Side-chain substitutions in a nanobody directed at a tick PDZ domain-containing protein

The target is a PDZ domain-containing protein from Ixodidae: MDGRMRVTVRRTKPVLGIAIEGGNNTSQQLPRIISIHDSGAASEAGGLQTGHVILEVQGVSTRRMSHGHVAKMIADAYYGSPGGVSLLVGQGPARPRRQSVMIVDD

The starting nanobody, numbered sequentially along its chain, is: QVQLQESGGGLVQPGGSLRLSCAASGSFSKDAVMGWYRQAPGKQREPVAISEVLGGTFYAEPVKGRFTISRDNAQNKVYLQMNSLKPEDTAVYYCWLYDFRGVSESWGQGTQVTVSS

Predicted starting complex, target first:
Amino acid sequence: MDGRMRVTVRRTKPVLGIAIEGGNNTSQQLPRIISIHDSGAASEAGGLQTGHVILEVQGVSTRRMSHGHVAKMIADAYYGSPGGVSLLVGQGPARPRRQSVMIVDD
Amino acid sequence: QVQLQESGGGLVQPGGSLRLSCAASGSFSKDAVMGWYRQAPGKQREPVAISEVLGGTFYAEPVKGRFTISRDNAQNKVYLQMNSLKPEDTAVYYCWLYDFRGVSESWGQGTQVTVSS
């Protein structure tokens, strides 16, 4: 339960640099971080990891948000002000082995 | 090196429309972030619309509902459809690209948009 943490990614770089999957309209009902670009603000801020489930964006629960809705809220927060975006994240379901991880790179 | 060339700016009456185009050439990744910024006289350059491939699309508040960004990945172009233009939209509009591979921003030369009453 208390594996949750709140990460604020201020707009210190031109781009946020995360990719997400999932949302209420998909089989991955809670959105999940699938990659973090090394050159983006998310990587610089630290705290976020591939596999993290995004529980809140700007204090608003993601449970009823479609993928597009979550993506839009995150973009609006990050690009709309220097204060950036605040995410509450937690660990996804336990992965028995090859977890959470991006095994294949582009 | 990435090069960006804007076109489609001009003089238009309030309420009118313009479509800006930006052709990107050079080497950049498929997940490059593209968008449009603008700079009015005496003001700082500000984001107008930003399109992330795997993220969302951002529109600045003054342009929401009036401007639409779109991409043609086959031709490496990005567009900004500007409707219901207002005098406050008068600015130089810059195409912008951020390439994660090179960790670099690229800017176009800018195209002037003037909305005169």

All structures and effects on binding are computational judgments drawn from predicted complexes, not measurements.

1. The first mutant is D31T+F58L+F100H. In the starting binder, D31 (CDR1) hydrogen-bonds to target H37, F58 (CDR2) lies against target Y79 and G80, and F100 (CDR3) covers target V15, G17 and H37. For this binder, the combination is predicted to hinder binding. No reliable pose emerges, and with all three CDRs altered, the cause cannot be localized.

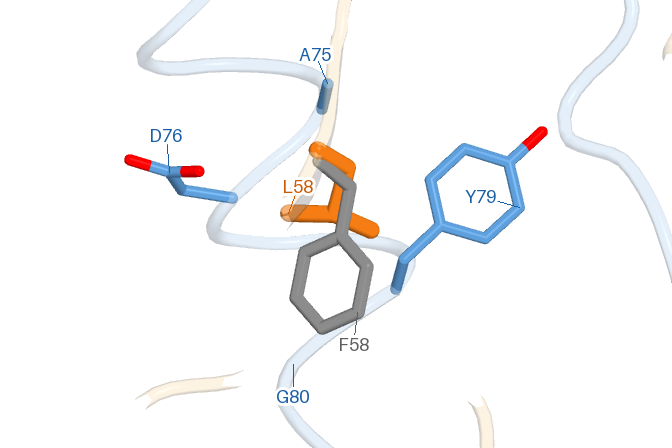
F58L near target A75, D76, Y79 and G80, overlaid on the earlier pose, with the old side chain gray, the new one orange and target residues blue. In every panel, a dashed line is a polar contact in that particular model; only those that persist from model to model count as bonds in the text.

2. Y98T+F100L changes CDR3, where Y98 rests on target P14 and V15 and hydrogen-bonds to the S39 backbone, alongside F100. In the modelled complex, this mutant is predicted to bind less favorably than the reference, still the starting design. Its placement is uncertain. Removing both rings may leave these target loops poorly covered.

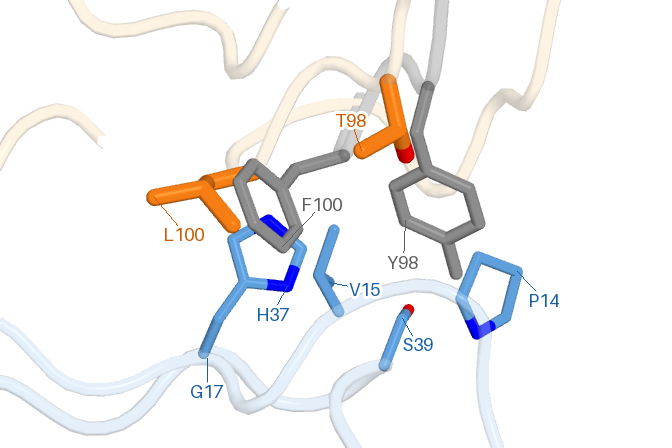
Y98T and F100L with target P14, V15, G17, H37 and S39.

3. G55D+F58I replaces a CDR2 glycine that grazes target A71, and the ring lying on target Y79 and G80. Carrying these substitutions, the binder is expected to attach less firmly. No dependable pose results. A carboxylate may suit the nonpolar helix surface poorly, and isoleucine lacks the flat face of phenylalanine.

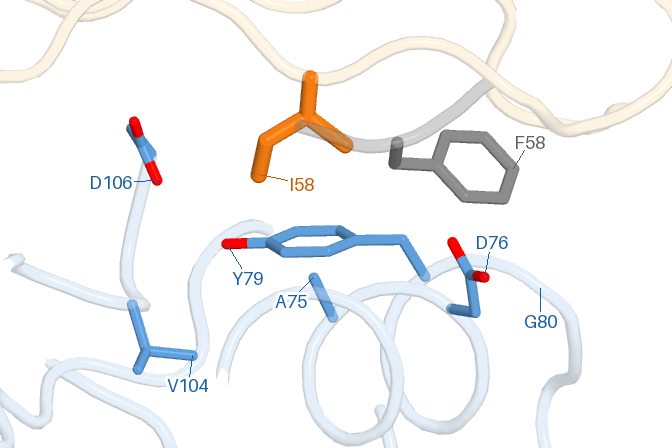
F58I with target A75, D76, Y79, G80, V104 and D106.

4. F58I+F100Y alters the ring on target Y79 and the ring on target V15, G17 and H37. The pair is predicted to hinder binding, again without a settled pose. All three mutants so far with an aliphatic residue at binder position 58 lose ground, suggesting a preference for an aromatic, although none isolates that change.

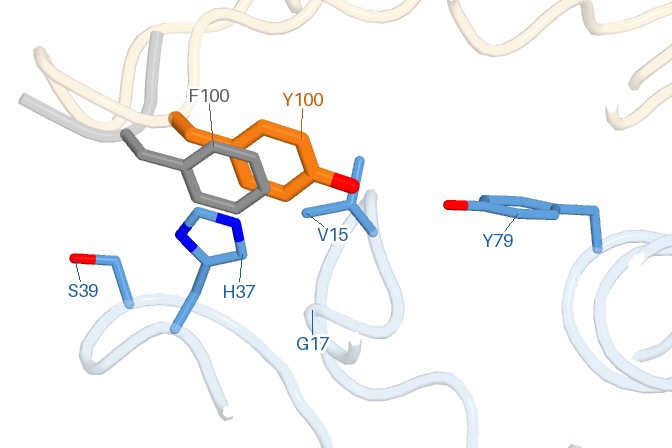
F100Y with target V15, G17, H37, S39 and Y79.

5. G55L+F58Y revisits the glycine beside target A71 and the phenylalanine on target Y79 and G80. In complex with the target, the mutant is predicted to bind more favorably, and it becomes the reference. L55 reaches target I18, I20, I74 and A75, while Y58 extends the ring's contacts to A75 and D76. Binder E52 gives up packing on target Y79 but gains a hydrogen bond to the G17 backbone. Leucine plausibly fills the hydrophobic groove between strand and helix, though tyrosine may share the credit.

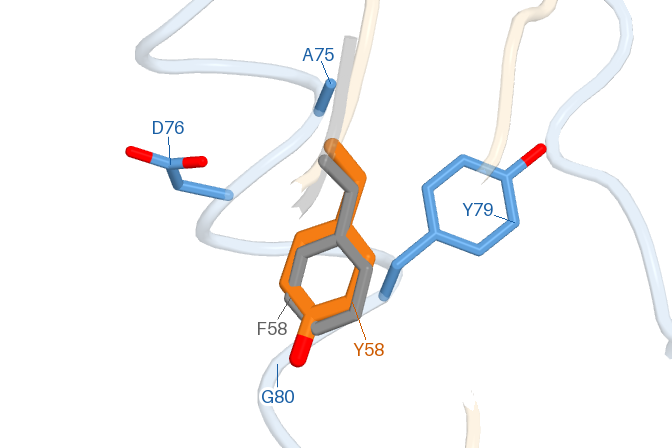
F58Y with target A75, D76, Y79 and G80.

6. In G56A+Y98F, binder G56 only brushes target A71, and Y98 contacts target P14, V15 and the S39 backbone. Carrying both substitutions, the binder is expected to attach more firmly, and the reference is updated. A56 now sits against A71, and F98 packs on P14, V15 and S39 without the hydrogen bond. The hydroxyl therefore appears dispensable, and the added methyl may improve the fit to the helix.

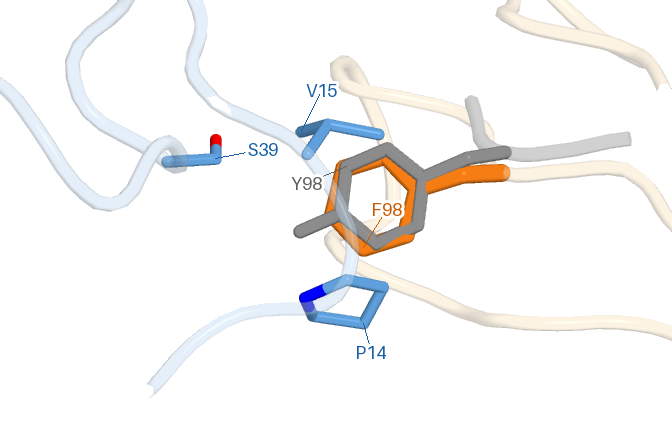
Y98F with target P14, V15 and S39.

7. D31T+E52K+A56L replaces D31, now only marginally touching target H37; E52, hydrogen-bonded to target Y79 and the G17 backbone; and A56, on target A71. The set is predicted to hinder binding severely, and no credible pose is found. Lysine cannot accept hydrogen bonds as glutamate does, and leucine may crowd the helix.

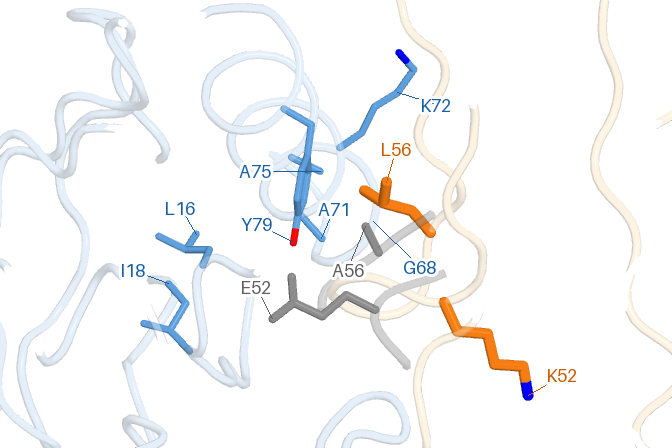
E52K and A56L with target L16, I18, G68, A71, K72, A75 and Y79.

8. I50R+V103A changes CDR2 I50, which lies on target Y79, and CDR3 V103, which lies on target S39. In the modelled complex, this mutant is predicted to bind far less favorably than the reference. R50 keeps Y79 and hydrogen-bonds to the target P14 backbone, but A103 hardly reaches S39. Binder W96 loses target P14 and V15, and E52 loses its bond to G17. The long, charged arginine may disrupt neighboring contacts worth more than its new bond.

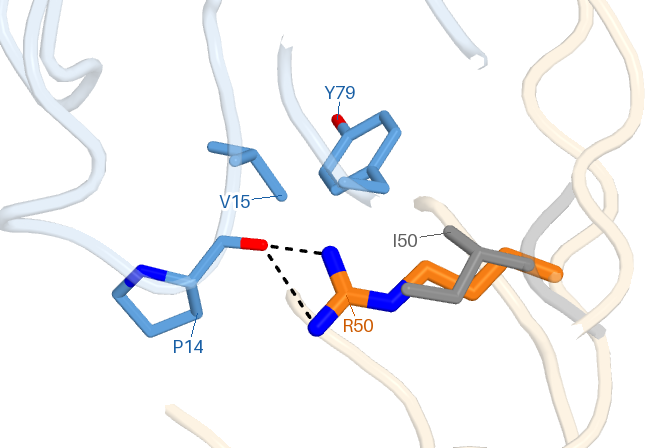
I50R with target P14, V15 and Y79.

9. Y59N+V103Q pairs CDR2 Y59, which has no persistent target contact, with the valine on target S39. The binder is expected to attach with about equal firmness, and the reference stands. Q103 still packs on S39, and N59 skims target K72 and D76. The binder T57 backbone hydrogen-bonds to K72, and framework K64 no longer lies near that like charge. These seemingly helpful shifts bring no predicted net gain.

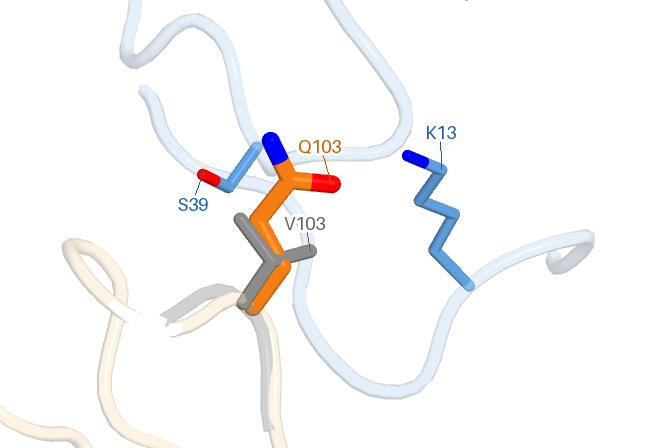
V103Q with target K13 and S39.

10. L54G+D99N+V103D replaces CDR2 L54, on target A19; CDR3 D99, which makes no lasting contact; and V103, on target S39. The combination is predicted to help binding and is carried forward. G54 forms a backbone-to-backbone hydrogen bond with target I20, and D103 adds a salt bridge to target K13 while retaining S39. N99 stays unengaged. Binder A56 gains target K72, whereas L55 loses I20 and A71. Glycine may let the main chain approach the strand, and the charge pair may also contribute.

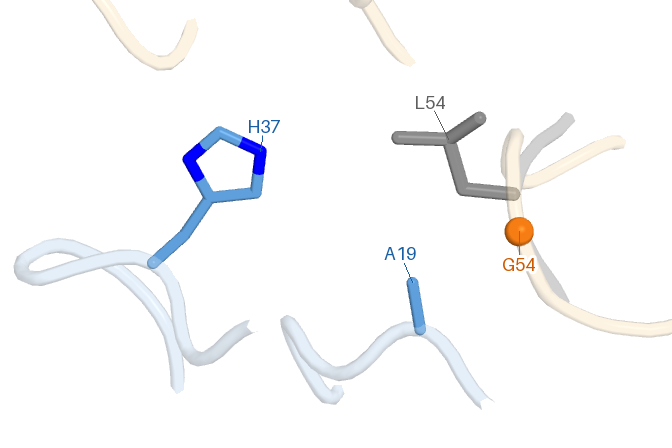
L54G with target A19 and H37.

11. I50Y+L55I+A56G alters the CDR2 residues resting on target Y79, on I74 and A75, and on A71 and K72, respectively. The mutant is computed to bind far less favorably than the reference and has no well-defined pose. Added bulk at 50, earlier branching at 55 and the missing methyl at 56 could each spoil the fit.

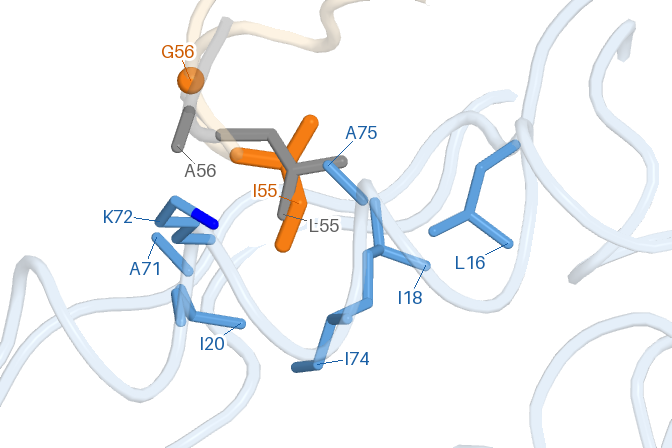
L55I and A56G with target L16, I18, I20, A71, K72, I74 and A75.

12. A56P+T57P replaces the alanine on target A71 and K72 and its CDR2 neighbor, which lacks a stable contact. Carrying both prolines, the binder is expected to attach much less firmly. P56 retains the alanine's contacts and P57 makes none, but G54 loses its bond to target I20, L55 loses I74, and Y58 loses A75. Consecutive prolines probably constrain the loop into a less complementary shape.

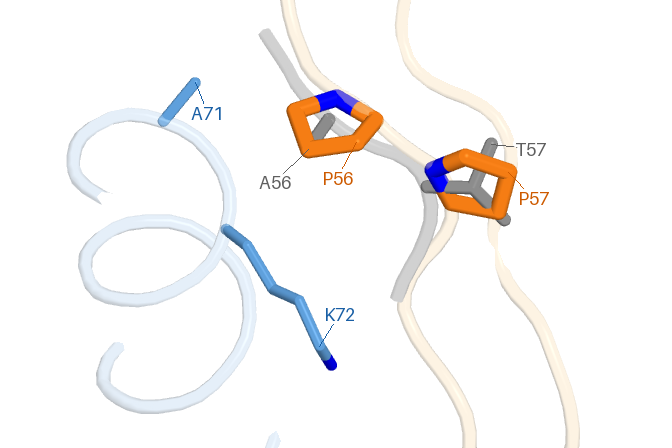
A56P and T57P with target A71 and K72.

13. T57P+R101E+G102T changes one CDR2 and two CDR3 residues, none in steady contact with the target. The set is predicted to help binding and becomes the reference. The new residues remain unengaged, while binder E52 gains a hydrogen bond to the target L16 backbone and L55 loses A75. These contacts do not clearly explain the gain; loop shape or overall charge may matter. Since P57 is tolerated here, the previous loss more likely reflects P56 or the proline pair.

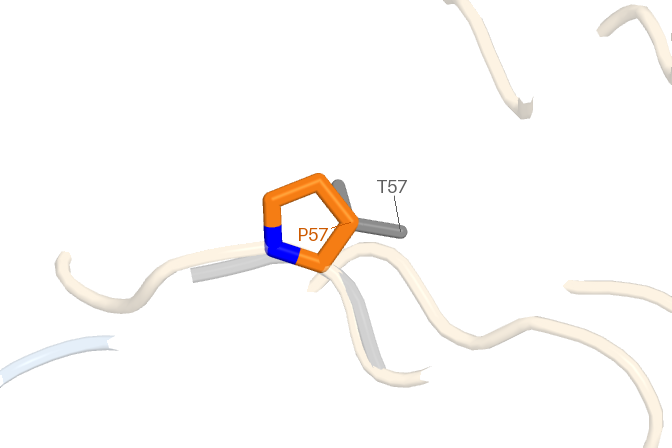
T57P, with no target residue close enough to be drawn.

14. F100Y+D103S affects F100, which covers target V15, G17 and H37 and bonds through its backbone to S39, and D103, which pairs with target K13 and touches S39. In the modelled complex, the mutant is predicted to bind about as favorably as the reference, which is retained. Y100 packs on V15, H37 and S39, and S103 hydrogen-bonds to S39. The salt bridge thus seems replaceable, and tolerance of Y100 points toward F58I as the liability in mutant 4.

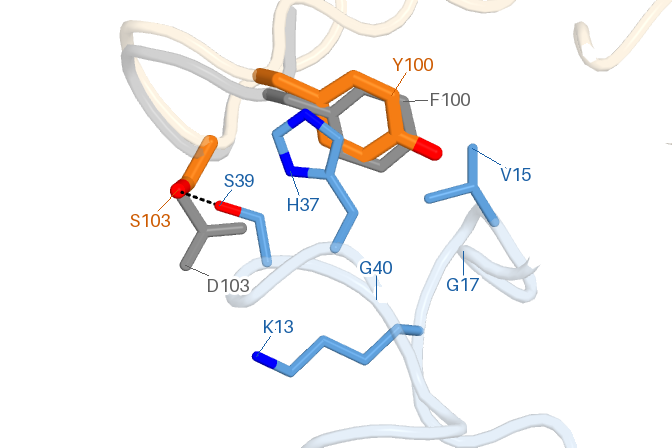
F100Y and D103S with target K13, V15, G17, H37, S39 and G40.

15. L55E+F98S replaces the leucine now lying on target L16 and I74 and the ring on target P14, V15 and S39. With these substitutions, the binder is expected to attach far less firmly. No trustworthy pose is obtained. Burying a charge in the groove and uncovering the target loop are both likely costs, echoing G55D and Y98T.

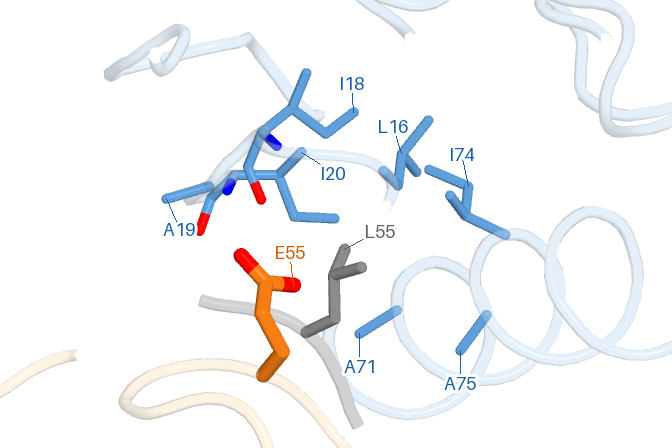
L55E, overlaid on the earlier pose, with target L16, I18, A19, I20, A71, I74 and A75.

16. D31N+F100V replaces the aspartate hydrogen-bonded to target H37 and the ring spanning target V15, G17 and H37. The pair is predicted to be roughly binding-neutral and is not adopted. N31 and V100 both pack on H37, the backbone bond to target S39 persists, and binder W96 gains target P14. A ring at 100 appears optional, which makes Y98T the likelier problem in mutant 2.

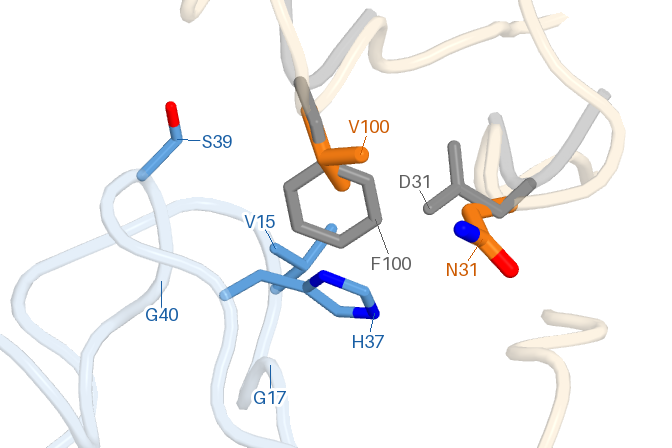
D31N and F100V with target V15, G17, H37, S39 and G40.

The best design is mutant 13, which carries L54G+G55L+G56A+T57P+F58Y+Y98F+D99N+R101E+G102T+V103D. Its interface is confidently modelled, and it is predicted to bind far better than the starting nanobody.

Its sequence is: QVQLQESGGGLVQPGGSLRLSCAASGSFSKDAVMGWYRQAPGKQREPVAISEVGLAPYYAEPVKGRFTISRDNAQNKVYLQMNSLKPEDTAVYYCWLFNFETDSESWGQGTQVTVSS

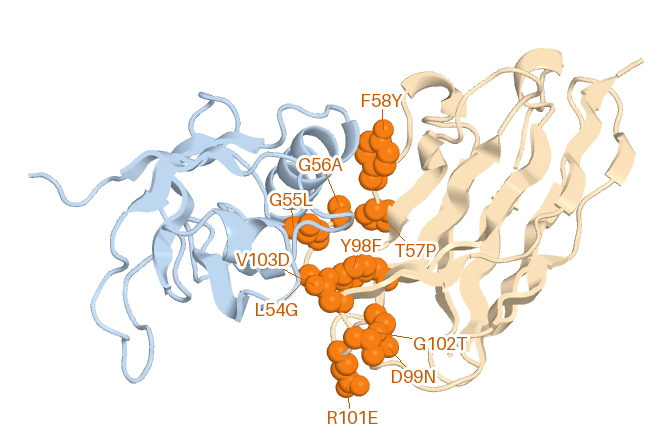
The final complex, with the target pale blue, the binder pale orange and side chains that differ from the start shown as orange spheres.

The predictions favor a binder whose CDR2 fits closely between the target's strand and helix, although grouped substitutions make each preference an inference. They favor glycine at 54 for backbone pairing with target I20, leucine at 55 against L16 and I74, and alanine at 56 against A71 and K72. Around target Y79, they favor isoleucine at 50, an aromatic at 58 and glutamate at 52, which also bonds to the L16 and G17 backbone.

On the target's P14 and V15 loop, the models favor an aromatic at binder position 98, supported by V33, W96 and E105. Binder positions 31, 100 and 103, near target H37, S39 and K13, are more permissive. The changes to avoid are those that accompany predicted losses: acidic or β-branched residues at 55, large or charged residues at 50, charge reversal at 52, leucine or proline at 56, and removal of the ring at 58 or 98.